Biochemist: The target is the Activator of Hsp90 ATPase homologue 1/2-like C-terminal domain-containing protein from Jannaschia.

Target sequence: MMQVFTVRRSRRFAQRPSRVFDAWLDPALRAQFETPEGSGMSHVTLATQEGESGEILIAPGDTEVGRMFDTIRILQPGRLAVVHGWGVFGGNPAMTMQNVFDVTPDGDGCTFTGTSQMVVLGEQPTEADVARGWDDMLDRFAGVLERTSQED

Starting binder: DDDDDDDNSFLFYQLVTILRPMFAYLRNRLRDVPSDDVESVLSDETLDNAKKATEYVKKNANEDDEEQREEVEELEDLVDELEELQKELKKKQ

Here is the predicted structure of the unmutated complex.
């Protein structure tokens, strides 16, 4: 039983392209939108350079149930990142993904696009679940961008 | 202490979206694994962790929300299935 799907989400931001892209990959900011407090997830290692690997622990209530791993395969600073990842549940490989993050100029700001191509071994998460997760994460990211812009 | 935090509902569904597919996947794996390999798929520690994670989700559920109650029940049923399958496979060892 297997699913294969692609989720693509875009958001327009008022900030310059490179600022938005750099914020998305900034290790000082990623926990606020990717692994917020209470989500049951936390970064063990954050990849910041091409070829580096990262790891997220999934431990709701401090009880480990899984991990997510990723590797930055392509990084064009301020513009594009291609990241390959996989998830392990109870020690069992359960999913893989390719995540593509790109930013393009759009008027005085930019359009940020996240694309996730996934293989899921099972009936869940569904494509709709993953799309909702992206929308929620992008909402949190927008809040981070607004907060950092106000500090300027 | 303010119990009207809207972020709790959002975080509840994030936890369920992570846990439900994990438990369902492990159940399906156990149905296909030889009894000699049961620990490699579902150790006693992993089962105990699944139980604890489900209790955490239950504690964070809004008891007045029918949808959230149904999600917790589904997780509890999956964990019960995992435990039953583990016990059955261990008897064959």
């Amino acid at each position: 039983m297997m699913q294969v799907f692609t989720v693509r989400r875009s958001r327009r931001f008022a900030q310059r392209p490179s600022r938005v892209f750099d914020a998305w990959l900034d290790p000082a900011l990623r926990a606020q939108f990717e692994t917020p407090e209470g989500s049951g997830m936390s970064h063990v290692t954050l990849a910041t350079q091409e070829g580096e690997s990262g790891e997220i622990l999934i431990a709701p209530g401090d009880t480990e149930v899984g991990r997510m791993f990723d590797t930055i395969r392509i990084l064009q600073p301020g513009r594009l990142a291609v990241v390959h990842g996989w998830g392990v549940f109870g020690g069992n490989p359960a999913m893989t993904m390719q995540n593509v993050f790109d930013v393009t100029p759009d008027g005085d700001g930019c359009t940020f696009t996240g694309t996730s191509q996934m293989v899921v071994l099972g009936e869940q998460p569904t494509e709709a679940d993953v799309a909702r997760g992206w929308d929620d994460m992008l909402d949190r990211f927008a809040g981070v961008l607004e907060r950092t812009s106000q500090e300027d | 202490d303010d119990d009207d935090d809207d972020d709790n509902s959002f975080l509840f569904y994030q936890l369920v979206t992570i846990l439900r597919p994990m438990f369902a996947y492990l159940r399906n794996r156990l149905r296909d694994v030889p009894s000699d390999d049961v620990e490699s798929v579902l150790s006693d520690e992993t089962l105990d962790n699944a139980k604890k994670a489900t209790e955490y989700v239950k504690k964070n559920a809004n008891e007045d929300d029918e949808e959230q109650r149904e999600e917790v029940e589904e997780l509890e049923d999956l964990v019960d299935e995992l435990e039953e399958l583990q016990k059955e496979l261990k008897k064959k060892q």

Structural biologist: All the structures here are predictions, and every outcome is computed from them rather than measured.

Biochemist: In the binder's first helix, F10 rests against the target's D136 and R140. Is predicted binding gained or reduced with F10Y?

Structural biologist: Neither; it's about the same. Tyrosine keeps those contacts and adds a hydrogen bond to R140, which may be worth little in competition with water. F10 stays.

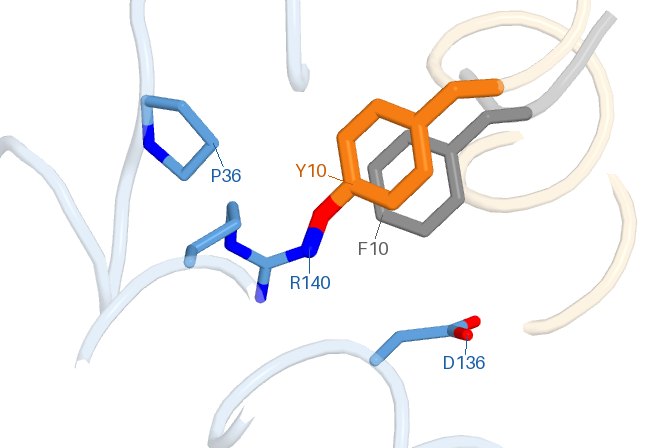
F10Y beside the target's D136 and R140, with the old side chain gray, the new one orange and target residues blue. Each close-up shows one of several predicted models, with close polar atoms joined by dashes; only those that persist from model to model count as bonds in the text.

Biochemist: Further along that helix, M22 meets the target's I58, V65 and F89. Does M22I leave predicted binding unchanged?

Structural biologist: No, it goes up. Isoleucine touches the same hydrophobic strand residues, and being less flexible, it may settle there at lower cost. Elsewhere, the binder's Y25 gains contact with the target's F89, while its L11 leaves the target's S39. M22I enters the working design.

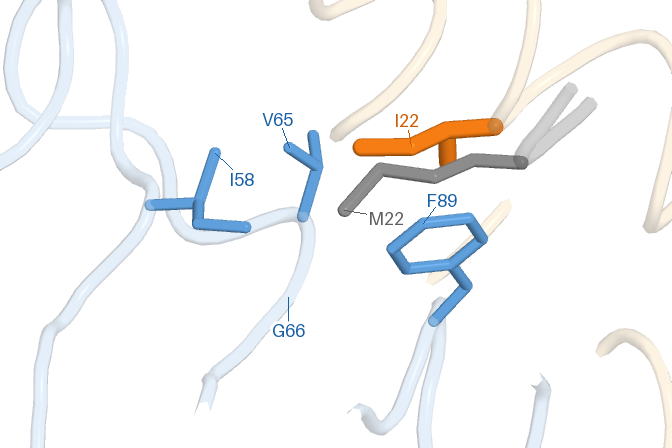
M22I with the target's I58, V65 and F89.

Biochemist: The binder's Y25 touches the target's F89, N92, A94 and L121, and hydrogen-bonds to the backbone of P93. Is Y25V expected to weaken binding?

Structural biologist: Not weaker, just about equivalent. Valine retains only F89 and A94, so tyrosine's extra interactions apparently bring little net benefit. The substitution isn't kept.

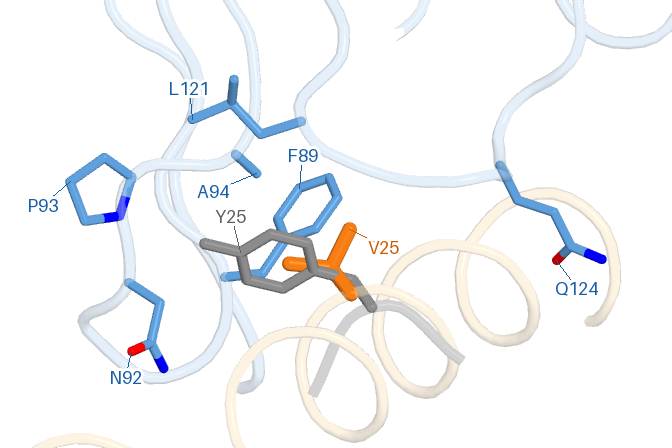
Y25V with the target's F89, N92, P93, A94 and L121.

Biochemist: Starting from that same tyrosine and its contacts, is Y25F predicted to bind worse than the working design?

Structural biologist: No, far better. Phenylalanine lies against the target's F89, N92, A94 and G122, without the L121 contact or the bond to P93. My inference is that the ring helps but its hydroxyl is awkward to accommodate. Valine would then give up both the benefit and the burden. Y25F is carried forward.

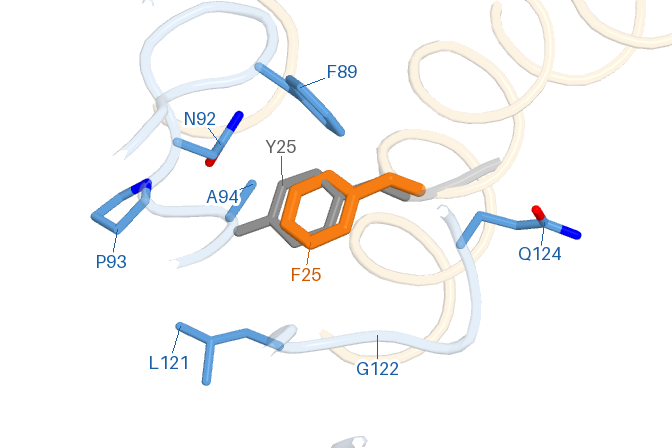
Y25F with the target's F89, N92, A94 and G122.

Biochemist: In the binder's second helix, Y56 covers P60 and G61 of a target loop. Does Y56Q raise or lower predicted binding?

Structural biologist: It lowers it greatly. Glutamine touches only G61, and its polar amide is probably a poor replacement for a ring beside this largely nonpolar turn. Y56 stays.

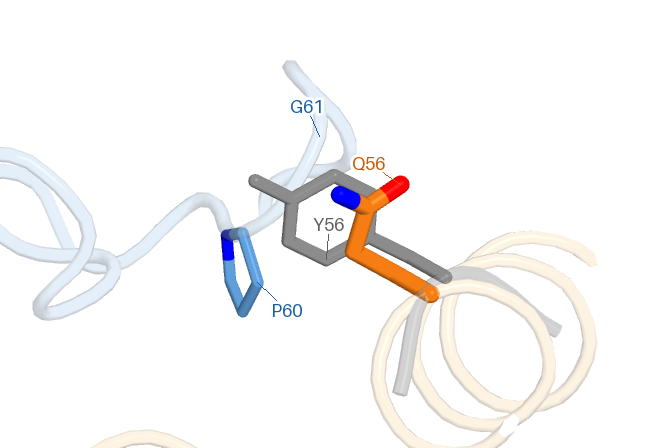
Y56Q beside the target's P60 and G61.

Biochemist: F23, in the binder's first helix, only grazes the target's V65. Is modelled binding unchanged by F23V?

Structural biologist: Yes, essentially. Valine has no lasting target contact, which suggests the position is peripheral. The target's P60 exchanges partners, losing the binder's L15 and L19 and gaining A53. The working design keeps F23.

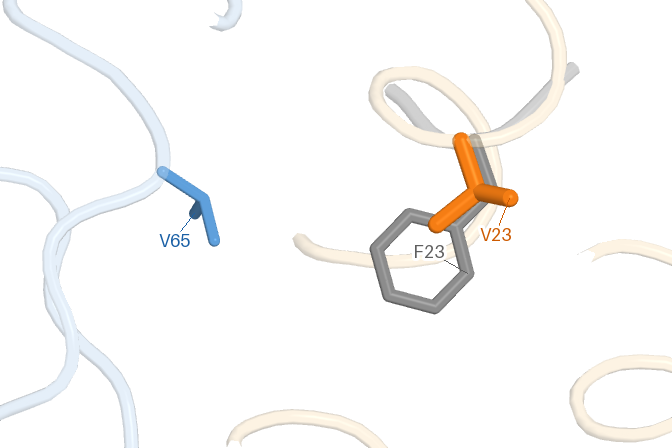
F23V near the target's V65.

Biochemist: The binder's L11 sits against G38 in a target loop. Would L11I make for a weaker binder in the predictions?

Structural biologist: No, a comparable one. Isoleucine also meets G38, and glycine has no side chain that might distinguish the two shapes. L11 remains.

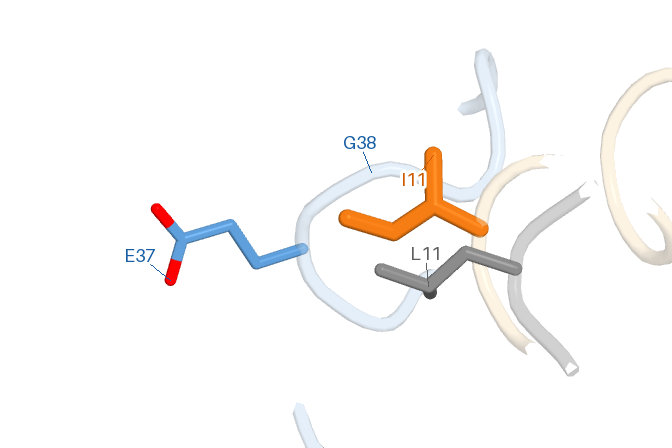
L11I beside the target's E37 and G38.

Biochemist: A helical turn later, the binder's Q14 brushes the target's S39 and R140. Is predicted binding worse after Q14N?

Structural biologist: No, about the same. The shorter amide settles against S39, but that seems too marginal a contact to matter. We keep Q14.

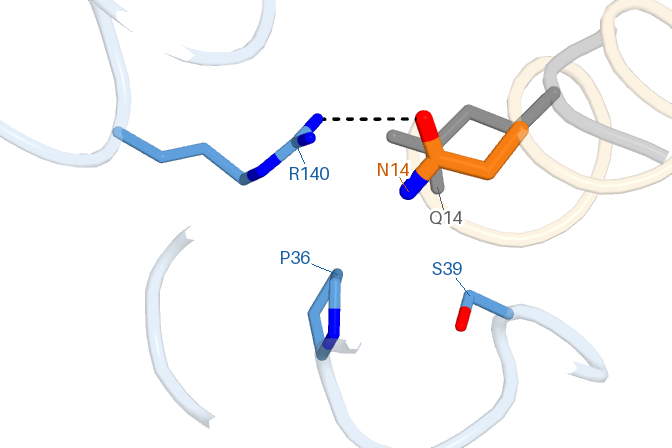
Q14N with the target's S39 and R140.

Biochemist: The binder's I22 lies on the target's I58, V65 and F89. Is binding expected to rise or fall with I22K?

Structural biologist: It falls a long way. This variant can't be placed reliably on the target, so I can't describe its contacts. Methionine and isoleucine both suit that oily patch, whereas lysine would presumably bury a charge there. I22 stays.

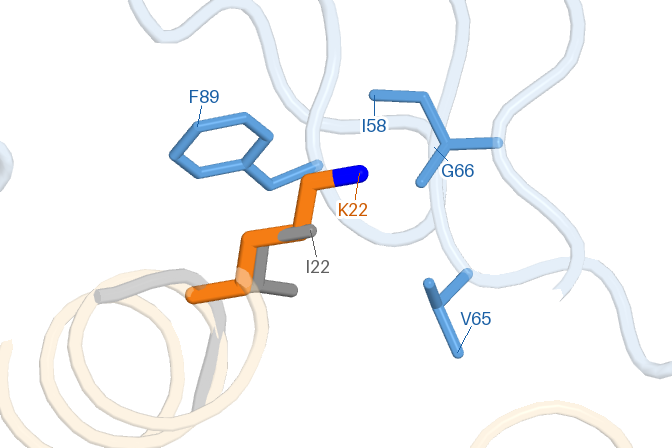
I22K laid onto the working design's pose, with the target's I58, V65 and F89.

Biochemist: Back to the binder's L11, against the target's G38. Does L11N leave computed binding where it is?

Structural biologist: Yes, roughly. Asparagine keeps G38 and hydrogen-bonds to the backbone of the target's E37. With leucine, isoleucine and asparagine faring alike, this looks like a tolerant edge of the interface. The substitution isn't adopted.

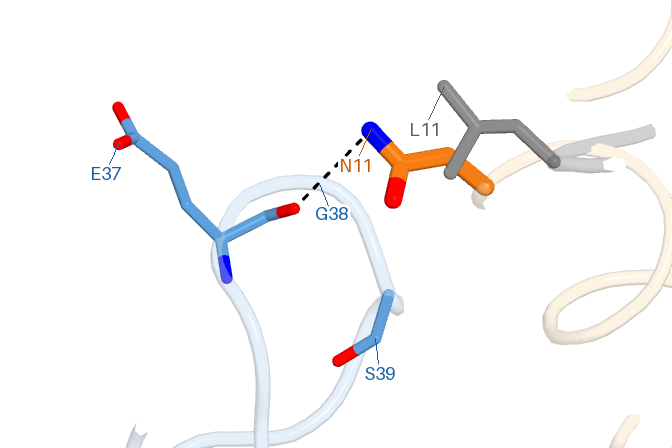
L11N with the target's E37, G38 and S39.

Biochemist: K52, in the binder's second helix, leans on the target's T63. Does K52Y weaken the predicted interaction?

Structural biologist: No, it's about equivalent. Tyrosine leans on T63 too, so neither the charge nor the ring appears decisive. K52 is retained.

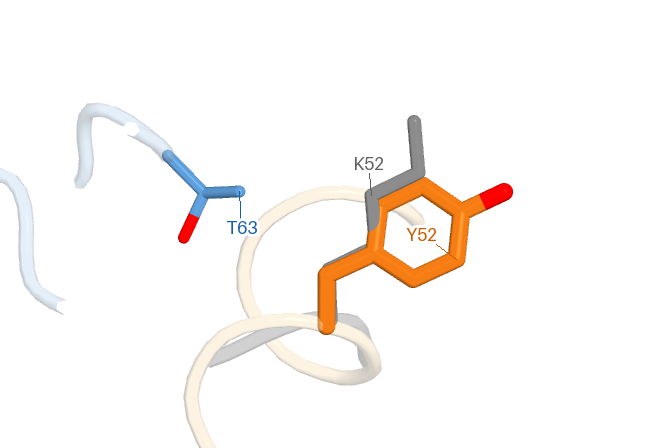
K52Y beside the target's T63.

Biochemist: D6, near the binder's N-terminus, makes no consistent target contact. Is the D6E variant predicted to bind worse than the working design?

Structural biologist: No, much the same. Glutamate preserves the charge and also stays clear of the target, which probably explains it. D6 remains.

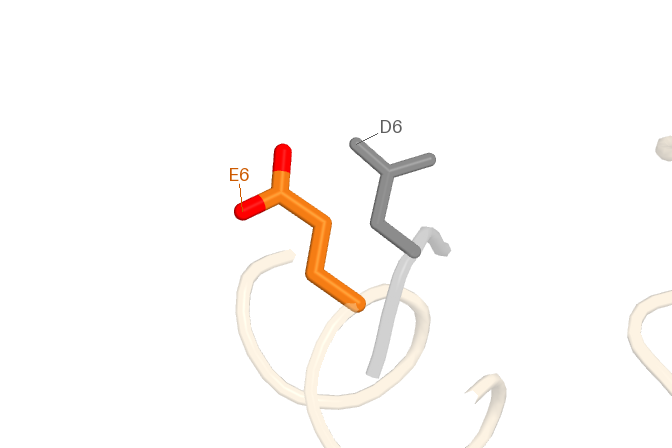
D6E, with no target residue close enough to be drawn.

Biochemist: Take the binder's Y56 again, over the target's P60 and G61. Is predicted binding gained or reduced with Y56I?

Structural biologist: Neither, to any real extent. Isoleucine touches only G61, just as glutamine does, so losing P60 can't by itself explain glutamine's large drop. The position seems to favor hydrophobic character, aromatic or otherwise. The working design keeps tyrosine.

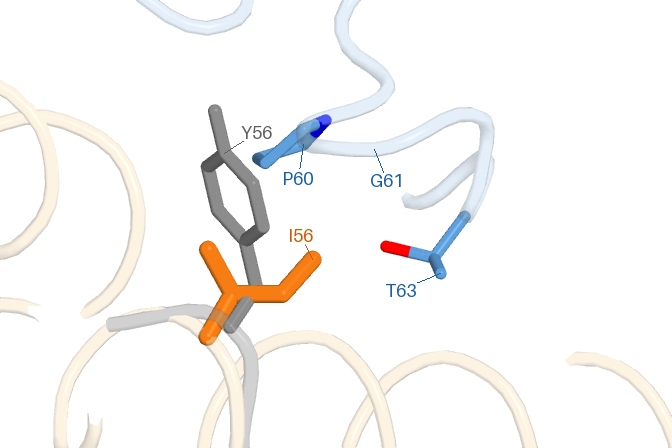
Y56I with the target's P60, G61 and T63.

Biochemist: In the binder's first helix, I18 contacts M41 on a target strand. Does I18K leave modelled binding unchanged?

Structural biologist: No, it goes down. Lysine still reaches M41, but it brings a charge into hydrophobic surroundings, which is likely unfavorable. I18 stays.

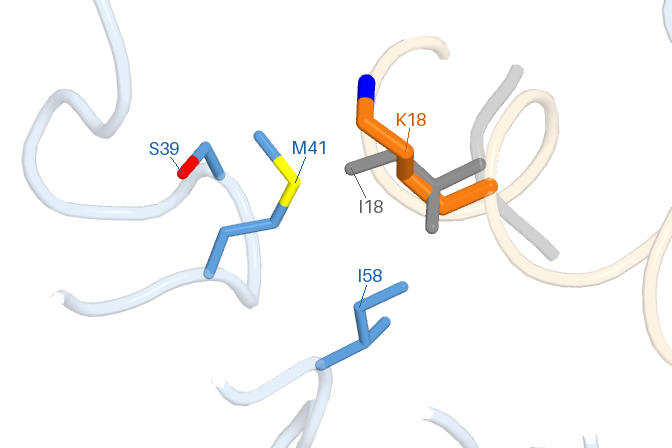
I18K with the target's S39, M41 and I58.

Biochemist: N49, in the binder's second helix, touches the target's T63 and hydrogen-bonds to the backbone of E64. Is N49Q expected to be a weaker binder?

Structural biologist: Yes, weaker. Glutamine makes the same contact and hydrogen bond, so those don't explain the drop. Perhaps the longer side chain pays more to hold that position. We keep N49.

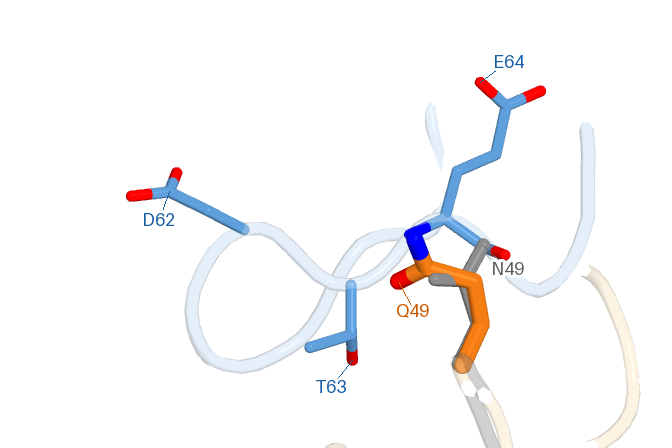
N49Q beside the target's T63 and E64.

Biochemist: Returning to the binder's I18, on the target's M41, is predicted binding worse after I18W than in the working design?

Structural biologist: Yes, it's worse. Yet tryptophan reaches the target's I58 and M68 as well as M41, and the binder's L15 picks up the target's S39. Wider contact need not mean a better fit, and the bulky ring may crowd the site. Taken with lysine, this suggests a preference for a compact, uncharged side chain. I18 stays.

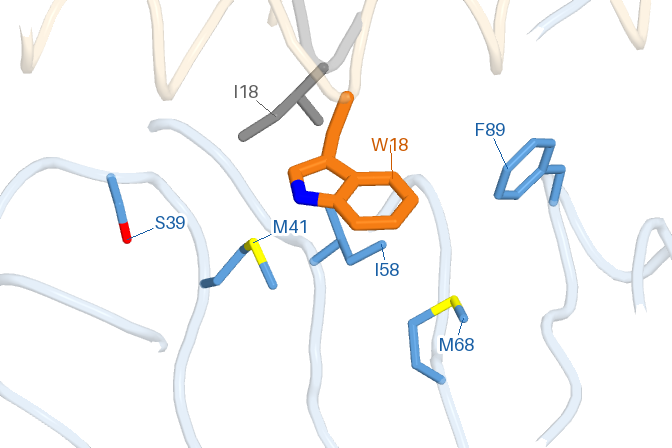
I18W with the target's M41, I58 and M68.

Biochemist: Which design comes out best overall?

Structural biologist: The one carrying M22I and Y25F. It is predicted to bind far better than the starting design, with a confidently modelled interface.

Final binder: DDDDDDDNSFLFYQLVTILRPIFAFLRNRLRDVPSDDVESVLSDETLDNAKKATEYVKKNANEDDEEQREEVEELEDLVDELEELQKELKKKQ

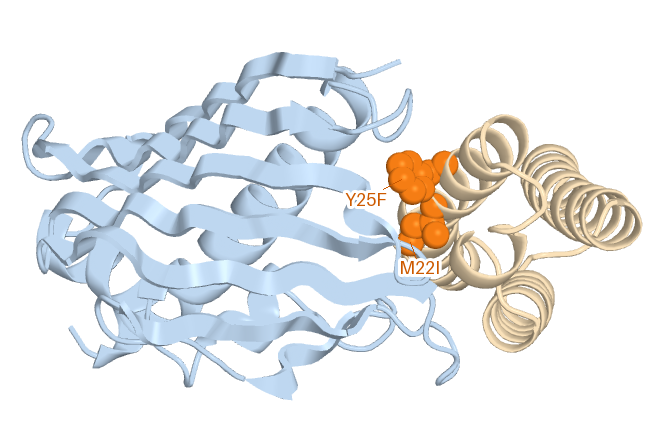
The final complex, with the target pale blue, the binder pale orange and the side chains that differ from the start as orange spheres.

Biochemist: So what does this target want from a binder?

Structural biologist: The predictions favor a hydrophobic helix face laid across the target's strands. On the binder, that means isoleucine at 22 against the target's I58, V65 and F89, phenylalanine at 25 against F89, N92, A94 and G122, and a compact hydrophobe such as isoleucine at 18 against M41.

On the binder's second helix, they favor asparagine at 49 for the target's T63 and E64, and tyrosine or isoleucine at 56 by the P60–G61 turn. Binder positions 6, 10, 11, 14, 23 and 52 tolerate the substitutions tried, without a clear gain even from added hydrogen bonds. Other contacts, such as the binder's L19 with the target's P60 and V65, are present in the model but untested by substitution.

The predictions argue against lysine at 18 or 22, tryptophan's bulk at 18, glutamine at 49 or 56, and a hydroxyl on the ring at 25.